# Shaping an antibody against a PepSY domain-containing protein

The target is a PepSY domain-containing protein from the bacterial order Hyphomicrobiales, and the sequence used here may be just one domain of it. Its binding site spreads over several strands, their connecting loops, the edge of a helix and an N-terminal loop region.

Target sequence: MSRAFVSEGNSVPQVFASADSAESAANLQRAMDGKDYDYEVRPRQRGGYMVARLSKDGTFDSWVEE

The binder is an antibody Fv, with residues numbered sequentially along each chain rather than by an antibody scheme.

Starting design: VH: QVQLVQSGAEVKKPGSSVKVSCKASGGTFSNLNISWVRQAPGQGLEWMGWIFVNPELTNYAQKFQGRVIITADESSNTAYMELNSLKSEDTAVYYCAKGLFVRDSRGRWSYTGAFDIWGQGTMVTVSS VL: DIVLTQTPLSLPVSLGDQASISCRSSQSLLSSNGKNHLHWYLQKPGQSPKLLIYKASDRFSGVPDRFSGSGSGTDFTLKISRVEAEDLGVYFCSQYARKDVITFGAGTKLELK

Predicted structure:
Amino acid sequence: MSRAFVSEGNSVPQVFASADSAESAANLQRAMDGKDYDYEVRPRQRGGYMVARLSKDGTFDSWVEE
Amino acid sequence: QVQLVQSGAEVKKPGSSVKVSCKASGGTFSNLNISWVRQAPGQGLEWMGWIFVNPELTNYAQKFQGRVIITADESSNTAYMELNSLKSEDTAVYYCAKGLFVRDSRGRWSYTGAFDIWGQGTMVTVSS
Amino acid sequence: DIVLTQTPLSLPVSLGDQASISCRSSQSLLSSNGKNHLHWYLQKPGQSPKLLIYKASDRFSGVPDRFSGSGSGTDFTLKISRVEAEDLGVYFCSQYARKDVITFGAGTKLELK
């Protein structure tokens, strides 16, 4: 069954309070699948940080979720 | 379902700027990816750039880098595209469009680069 | 930037015909994760574009099954098994394979003979 129409409101990208905690989460992700993806910490304008999952081709794939 | 409603047509002089709005309703605005795509009369589609509303991450096509500014205002559920230093070649219909995410087999909301919802378009005419 | 070349630029048809539209990419669109980030849209006169096919072959919700997409890497095809009047308009392919840049083909106009 396609999930293309599931509301993005059900997606919960993880927001980290500090850059250090976001980087620790990125390192955990790299340990799991860093051969397939790159991970980058991104600051939020309203505070906090998020972790972007990027393809090895350098395109955005997804946000790391809770 | 998300809907995108754009501001009305504009007539501008060369050298000026235009700011087109794109108001989203339905869904959760902070989760959206919004692209701006233009179409000159009788021509094809040209991608200008996108914004991820959260965390306000932008990326611009090289052709427009330095001239385009894409922003979002969460208090009004509205994205904006500002194009500066207008020339006659900028005469076009400007669309906002929502990026499509699909749930992959690993449970991730993966960005496809496709646009599933489009605004109605805003004609911007640049003439002396 | 990746260039998408559509052929033909104009495709005259009769209603009920099969139609086939080609999109060729200057670089492979097959991602490191095995996905083809190639999408198809229809723009009817006076309307905004509408998504038909995403990721080369996945039909978007509400799109009739007479539309099918195929191909991988550099060569992609959109087929319409039996053209109806509502299918007339301009078809665009687009890609999202490298460096967060999106580009479009020039379009193929499907029109009556």
């Amino acid at each position: 069954m396609s999930r293309a129409f599931v509301s993005e409101g059900n997606s919960v990208p993880q927001v980290f309070a500090s850059a250090d905690s976001a980087e620790s989460a990125a390192n955990l992700q790299r340990a799991m699948d860093g051969k397939d993806y790159d991970y980058e910490v991104r600051p939020r304008q309203r505070g906090g940080y998020m972790v972007a999952r990027l393809s090895k081709d350098g395109t955005f794939d997804s946000w790391v979720e809770e | 379902q998300v809907q995108l409603v754009q501001s009305g047509a504009e007539v501008k002089k060369p050298g000026s700027s235009v700011k087109v709005s794109c108001k989203a309703s339905g869904g959760t605005f902070s989760n959206l990816n919004i692209s701006w795509v233009r179409q000159a009369p009788g021509q094809g589609l040209e991608w200008m750039g996108w914004i991820f509303v959260n965390p306000e991450l932008t990326n611009y096509a090289q052709k427009f880098q330095g001239r385009v500014i894409i922003t979002a205002d969460e208090s009004s559920n509205t994205a904006y595209m500002e194009l500066n230093s207008l020339k006659s070649e900028d005469t076009a219909v400007y669309y906002c469009a929502k990026g499509l995410f699909v749930r992959d087999s690993r449970g991730r909301w993966s960005y496809t680069g496709a646009f599933d919802i489009w605004g109605q378009g805003t004609m911007v005419t640049v003439s002396s | 930037d990746i260039v998408l070349t559509q052929t033909p630029l104009s495709l005259p048809v009769s209603l009920g015909d099969q139609a086939s539209i080609s999109c060729r990419s200057s670089q492979s669109l097959l991602s490191s994760n095995g996905k083809n980030h190639l999408h198809w849209y229809l723009q009817k006169p006076g309307q905004s574009p509408k998504l038909l096919i995403y990721k080369a072959s996945d039909r978007f919700s509400g799109v009739p099954d007479r539309f099918s997409g195929s191909g991988s890497g550099t060569d992609f095809t959109l087929k319409i098994s039996r053209v109806e009047a509502e299918d007339l308009g301009v078809y665009f392919c687009s890609q999202y394979a490298r460096k967060d840049v999106i580009t479009f083909g020039a379009g193929t106009k499907l029109e009556l003979k």

All structures and outcomes here are computed predictions, untested by experiment. Each trial mutates the best design so far, called the current lead.

## CDR-H2 and the light-chain loops

In trial 1, heavy-chain N54Y + light-chain N33F is predicted to be highly detrimental to binding. In the starting design, heavy-chain Asn54 in CDR-H2 hydrogen-bonds to target Arg44 and rests against Met50, while light-chain Asn33 in CDR-L1 lies against target Tyr37. With aromatic rings replacing both small amides, the antibody cannot be placed reliably on the target, so there are no new contacts to interpret. Neither mutation can be blamed alone, and both are dropped.

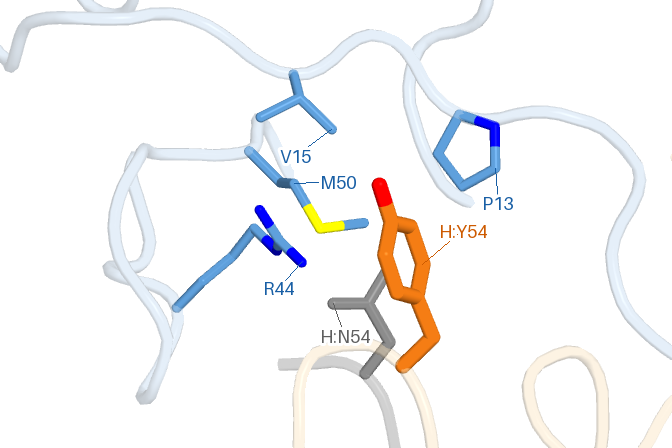
Heavy-chain N54Y near target Pro13, Val15, Arg44 and Met50, with the old side chain in gray, the new one in orange and target residues in blue. Dashes in these pictures mark polar contacts in a single prediction; a bond that most other predictions lack is treated as absent in the text.

Following light-chain Y96A in trial 2, the antibody is expected to bind less tightly. This CDR-L3 tyrosine lies against target Thr59 and hydrogen-bonds to the backbone of target Phe60. Alanine only grazes Thr59 and has no hydroxyl to offer, which probably explains the loss, although hydrogen bonds from CDR-L1 also shift. The tyrosine stays.

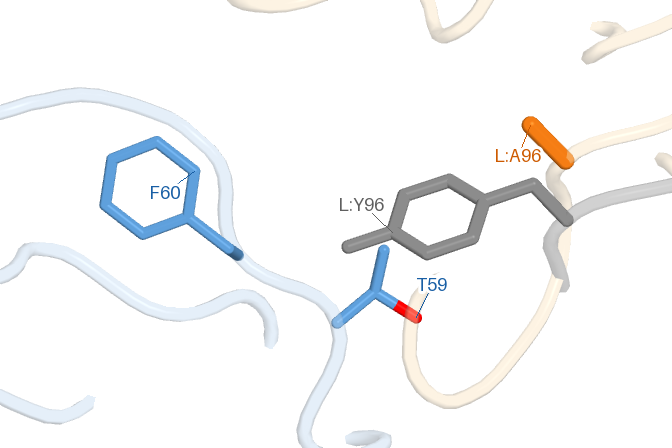
Light-chain Y96A beside target Thr59 and Phe60.

Trial 3, heavy-chain F52W + R103I, is a predicted regression from the current lead. At CDR-H2 position 52, tryptophan meets the same target rings as phenylalanine, Phe60 and Trp63. At CDR-H3 position 103, neither arginine nor isoleucine holds a steady contact. These contacts do not explain the decline, and the starting design remains the lead.

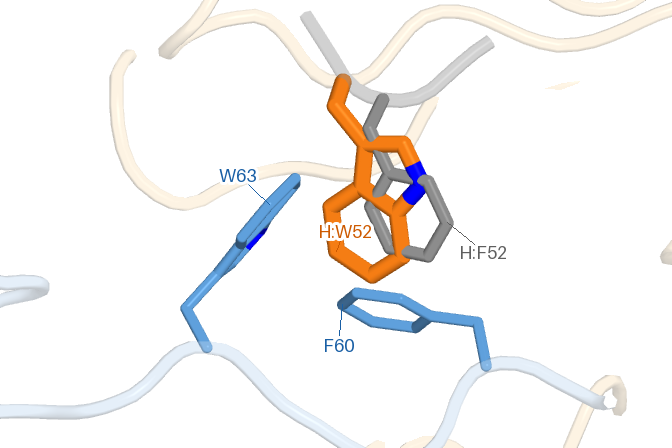
Heavy-chain F52W beside target Phe60 and Trp63.

## Light-chain positions in and around CDR-L3

Versus the current lead, light-chain D100N in trial 4 is predicted to bind better. Like the aspartate, this CDR-L3 asparagine sits against target Thr59 and hydrogen-bonds to the Phe60 backbone, but its own backbone now bonds to Thr59 as well. Farther away, heavy-chain Glu74 settles against target Arg46. A neutral amide, able to both donate and accept hydrogen bonds, may suit this exposed backbone better than a carboxylate. D100N is carried forward.

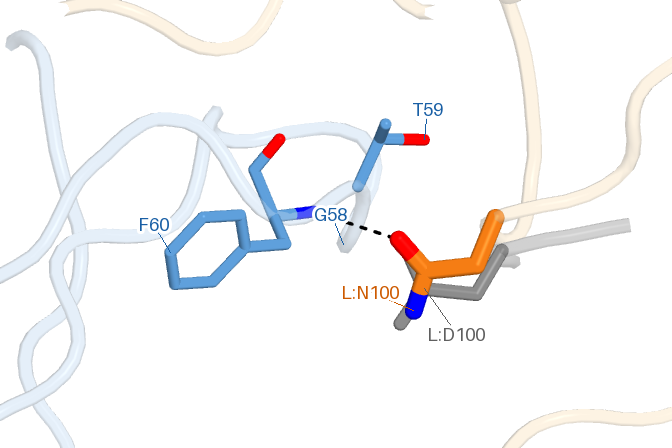
Light-chain D100N with target Gly58, Thr59 and Phe60.

Applied to this new lead in trial 5, light-chain N100W is predicted to harm binding. Tryptophan reaches target Leu54 and Phe60 but gives up the asparagine's hydrogen bonds with Thr59 and Phe60. The backbone of light-chain Ala97 picks up a bond to Thr59, yet neither that nor the added nonpolar contact seems to repay the loss. Asn100 stays.

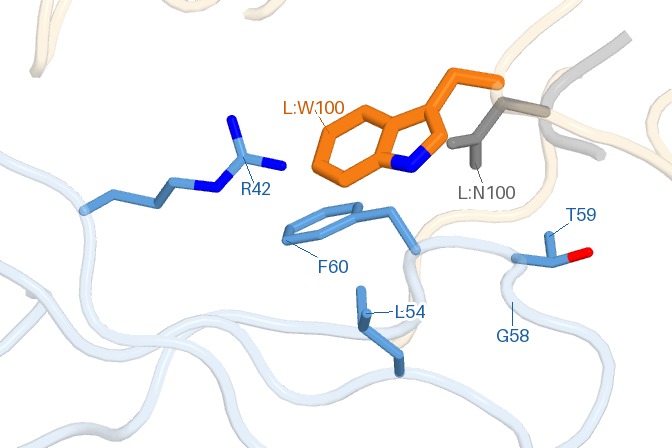
Light-chain N100W among target Arg42, Leu54, Gly58, Thr59 and Phe60.

After heavy-chain N31L + light-chain N100R in trial 6, the antibody is expected to bind far less tightly. In the current lead, heavy-chain Asn31 in CDR-H1 hydrogen-bonds to the backbone of target Ser11, and light-chain Asn100 holds target Thr59 and Phe60. Leucine has no polar side-chain group, and arginine is much longer than asparagine and charged. Either could be disruptive, but no dependable bound arrangement emerges to show how. Both are discarded.

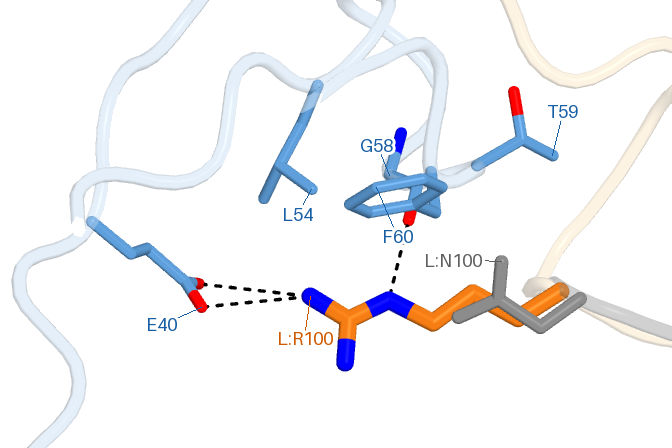
Light-chain N100R among target Glu40, Leu54, Gly58, Thr59 and Phe60.

Trial 7, light-chain F60E, brings essentially no predicted change from the current lead. This CDR-L2 position has no lasting contact with the target as either phenylalanine or glutamate, which is probably why such a drastic chemical swap matters so little. The mutation is not kept.

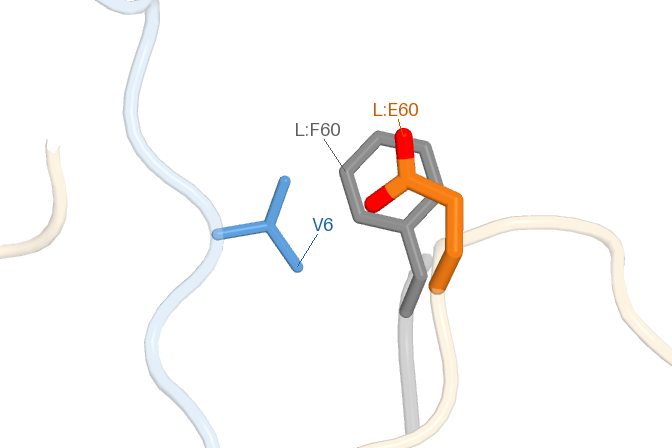
Light-chain F60E shown with target Val6.

Compared with the current lead, light-chain S32N + Y96W in trial 8 is modelled as binding worse. CDR-L1 position 32 only brushes the target before and after. Tryptophan at 96 still covers target Thr59 but loses the tyrosine's hydrogen bond to the Phe60 backbone. New hydrogen bonds appear elsewhere, while heavy-chain Arg106 loses its salt bridge to target Asp36. The missing backbone bond echoes Y96A, though S32N may contribute too. The lead is unchanged.

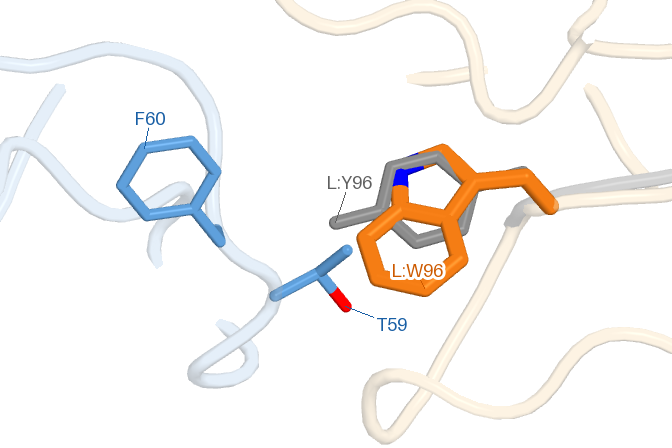
Light-chain Y96W beside target Thr59 and Phe60.

## CDR-H3 and CDR-H1

In trial 9, heavy-chain Y111V is predicted to be strongly detrimental. Tyr111 in CDR-H3 leans on target Phe60 and pairs backbone to backbone with target Asp61. Valine preserves both interactions, although heavy-chain Glu74 no longer lies against target Arg46. The contacts say little about so large a drop, but a short, branched side chain may be a poor substitute for a broad ring. Valine is not adopted.

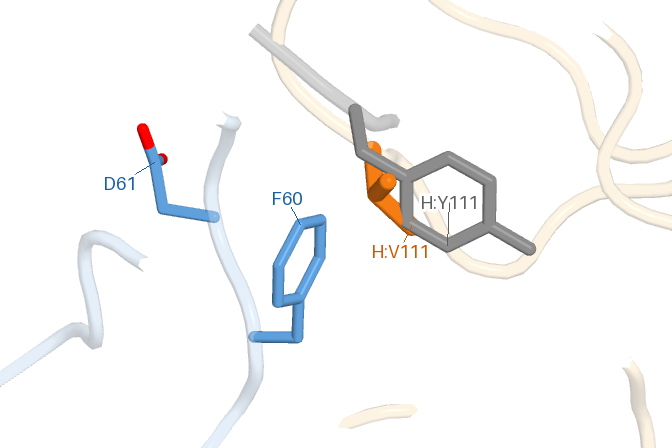
Heavy-chain Y111V with target Phe60 and Asp61.

With heavy-chain Y111E in trial 10, binding is again expected to be far weaker than the current lead's. Glutamate also keeps the contact with target Phe60 and the backbone bond to Asp61. Its charge could be unwelcome near that aspartate, but neutral valine also fares badly, so loss of the tyrosine ring is the simpler inference. Tyr111 stays.

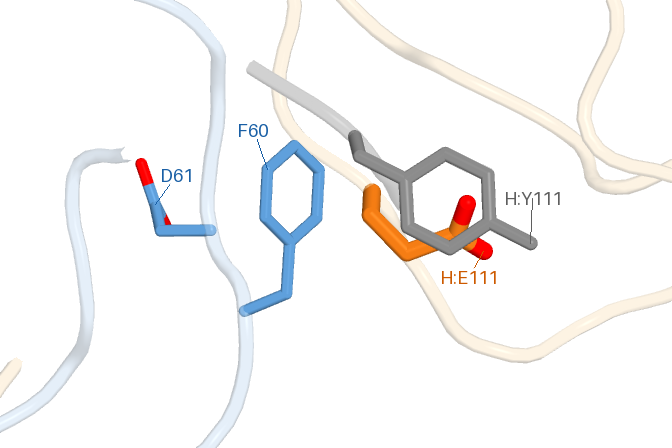
Heavy-chain Y111E with target Phe60 and Asp61.

Trial 11, heavy-chain N31Y + W109H, is a predicted improvement on the current lead. In CDR-H1, Tyr31 trades a hydrogen bond to the target's Ser11 backbone for contact with Val12 and Pro13, nonpolar residues that suit a ring. In CDR-H3, Trp109 lies against target Phe5, Ser7, Asn10 and Ser11. The smaller, more polar histidine keeps Asn10 and Ser11 and adds Glu65, hydrogen-bonding to it through both backbone and side chain.

Nearby, heavy-chain Arg108 gains a hydrogen bond to target Gln29, while heavy-chain Arg106 loses its salt bridges to target Asp33 and Asp36. The credit cannot be divided between the mutations, and both join the lead.

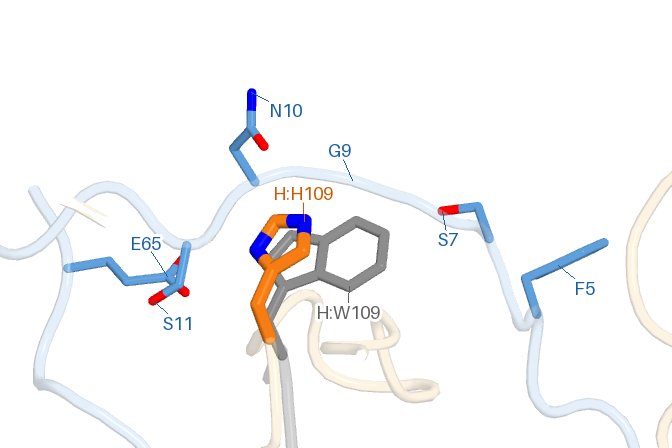
Heavy-chain W109H among target Phe5, Ser7, Gly9, Asn10, Ser11 and Glu65.

## The target's strands and connecting loops

Versus the current lead, light-chain Y96Q in trial 12 is predicted to bind far worse. Glutamine only skims target Thr59 and Phe60, reproducing neither the tyrosine's close fit nor its bond to the backbone. Light-chain Lys35 also loses a salt bridge to target Asp61, and light-chain Lys99 a backbone bond to target Asp57. Polarity alone seems insufficient here; the rigid ring probably holds the hydroxyl where it is needed. Tyr96 is retained.

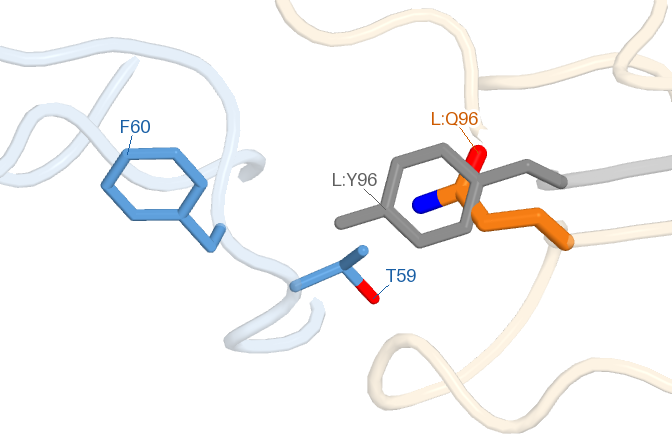
Light-chain Y96Q beside target Thr59 and Phe60.

Applied in trial 13, heavy-chain N54F is predicted to weaken binding. Phenylalanine touches target Pro13, Val15, Arg44 and Met50, but the asparagine's hydrogen bond to Arg44 disappears, as do light-chain bonds to target Asp57 and Gly58. A bulky ring here may nudge the whole Fv out of position, which would also fit the result with tyrosine in trial 1. The mutation is dropped.

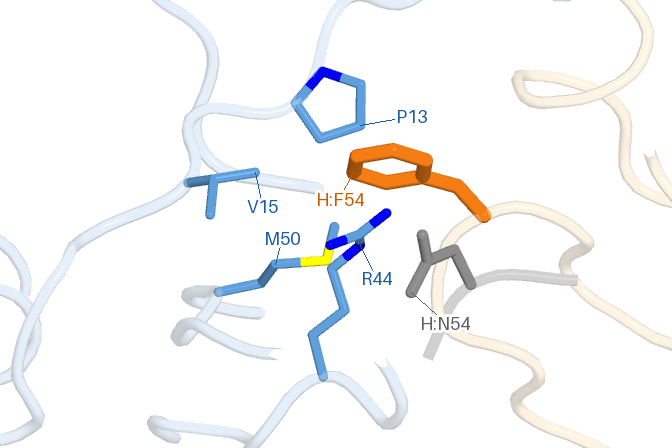
Heavy-chain N54F among target Pro13, Val15, Arg44 and Met50.

Following heavy-chain D104E + light-chain A97G in trial 14, the antibody is expected to bind about as tightly as the current lead. In CDR-H3, the longer glutamate turns a glancing contact with target Arg53 into a salt bridge, but also approaches the negative charge of target Asp61. In CDR-L3, Gly97 forms a backbone hydrogen bond to target Thr59, which alanine scarcely reaches, while light-chain Lys99 and Asn100 lose bonds to the same loop. Gains and losses plausibly cancel, and neither mutation is kept.

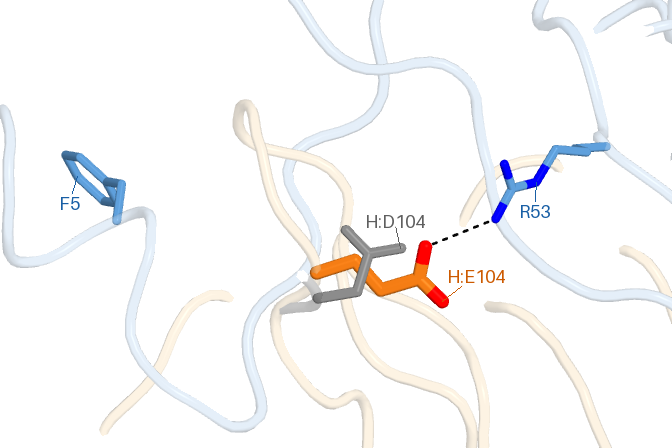
Heavy-chain D104E with target Phe5 and Arg53.

Trial 15, heavy-chain N54I + L57Q, is a computed improvement on the current lead. These CDR-H2 positions exchange roles. Ile54 gives up the hydrogen bond to target Arg44 and nestles against Arg44 and Met50, while Gln57 replaces leucine's contact with target Trp63 with a hydrogen bond to Arg42. Heavy-chain Trp50 now meets target Phe60, and Glu74 in the heavy-chain framework forms a salt bridge with target Arg44.

Isoleucine may supply nonpolar contact without the bulk of a ring, though its effect cannot be separated from the glutamine's. Both are carried forward.

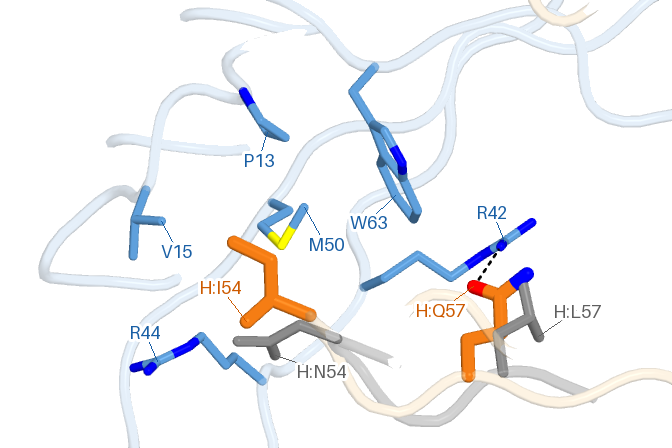
Heavy-chain N54I + L57Q among target Pro13, Val15, Arg42, Arg44, Met50 and Trp63.

In trial 16, heavy-chain R106V + Y111V is modelled as binding far worse than the current lead. CDR-H3 position 106 loses a faint contact with target Met32. Val111 touches target Phe60 and Asp61 and keeps the backbone pairing, but heavy-chain Trp50 no longer reaches Phe60. Light-chain Arg98 gains a salt bridge to target Asp57 without rescuing the design. Given trial 9, Y111V is the likelier cause, and the pair is discarded.

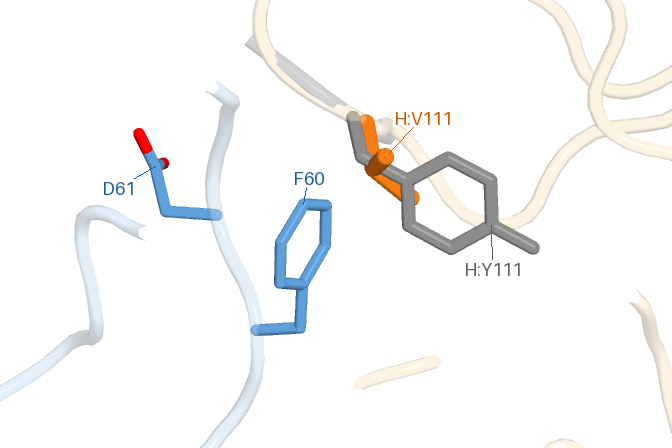
Heavy-chain Y111V next to target Phe60 and Asp61.

Applied alone in trial 17, light-chain A97G is predicted to be roughly neutral. Alanine only grazes target Asp57 and Thr59, whereas glycine again makes a backbone hydrogen bond to Thr59. In exchange, light-chain Lys99 loses its own bond to Thr59, and light-chain Asn100 loses its bond to target Gly58 and its snug fit against Thr59. The more flexible loop appears simply to redistribute its contacts, so Ala97 stays.

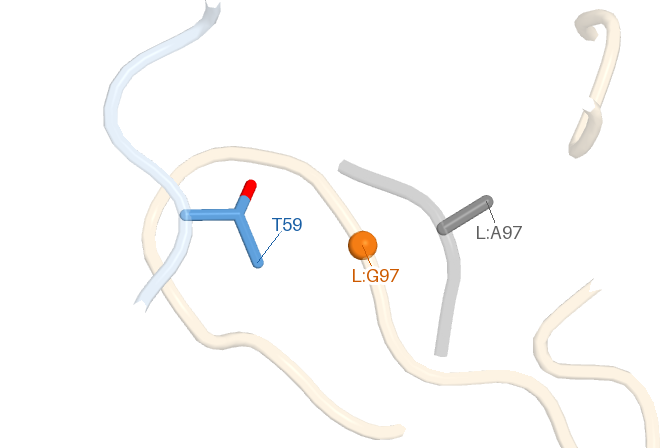
Light-chain A97G beside target Thr59.

## The whole interface

The best design overall comes from trial 15 and carries heavy-chain N31Y + N54I + L57Q + W109H with light-chain D100N. It is predicted to bind far better than the starting design, and its interface is modelled with confidence.

Final design: VH: QVQLVQSGAEVKKPGSSVKVSCKASGGTFSYLNISWVRQAPGQGLEWMGWIFVIPEQTNYAQKFQGRVIITADESSNTAYMELNSLKSEDTAVYYCAKGLFVRDSRGRHSYTGAFDIWGQGTMVTVSS VL: DIVLTQTPLSLPVSLGDQASISCRSSQSLLSSNGKNHLHWYLQKPGQSPKLLIYKASDRFSGVPDRFSGSGSGTDFTLKISRVEAEDLGVYFCSQYARKNVITFGAGTKLELK

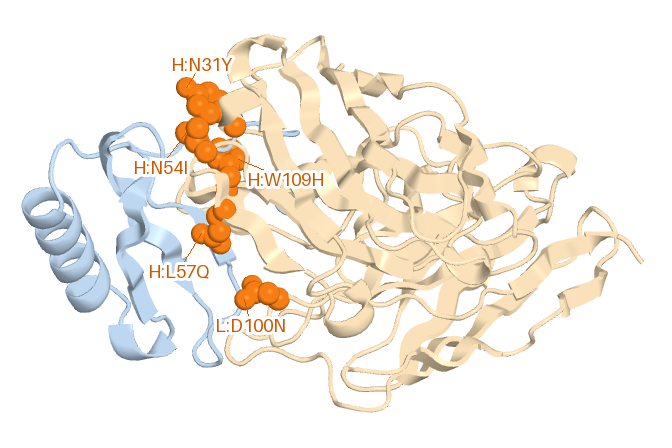
The final complex, with the target in pale blue, the antibody in pale orange and side chains that differ from the start as orange spheres.

The predictions favor a binder built around the target stretch from Thr59 to Trp63. Heavy-chain Trp50, Phe52 and Tyr111 gather around target Phe60, while light-chain Tyr96 and Asn100 hydrogen-bond to its backbone. The clearest preferences, each supported by single mutations, are tyrosine at heavy-chain 111, tyrosine at light-chain 96 and a small neutral amide at light-chain 100.

Around that core, the evidence comes from paired mutations. On the heavy chain, the predictions favor an aromatic residue at 31 against target Val12 and Pro13, together with histidine at 109 facing target Glu65. They also favor a compact aliphatic residue at 54 against target Arg44 and Met50, together with an amide at 57 reaching target Arg42.

They argue against replacing either core tyrosine, placing an aromatic ring at heavy-chain 54 or putting a large side chain at light-chain 100. An added salt bridge or hydrogen bond shows no predicted benefit when it comes at the cost of those tyrosines or merely displaces a neighbor's contact.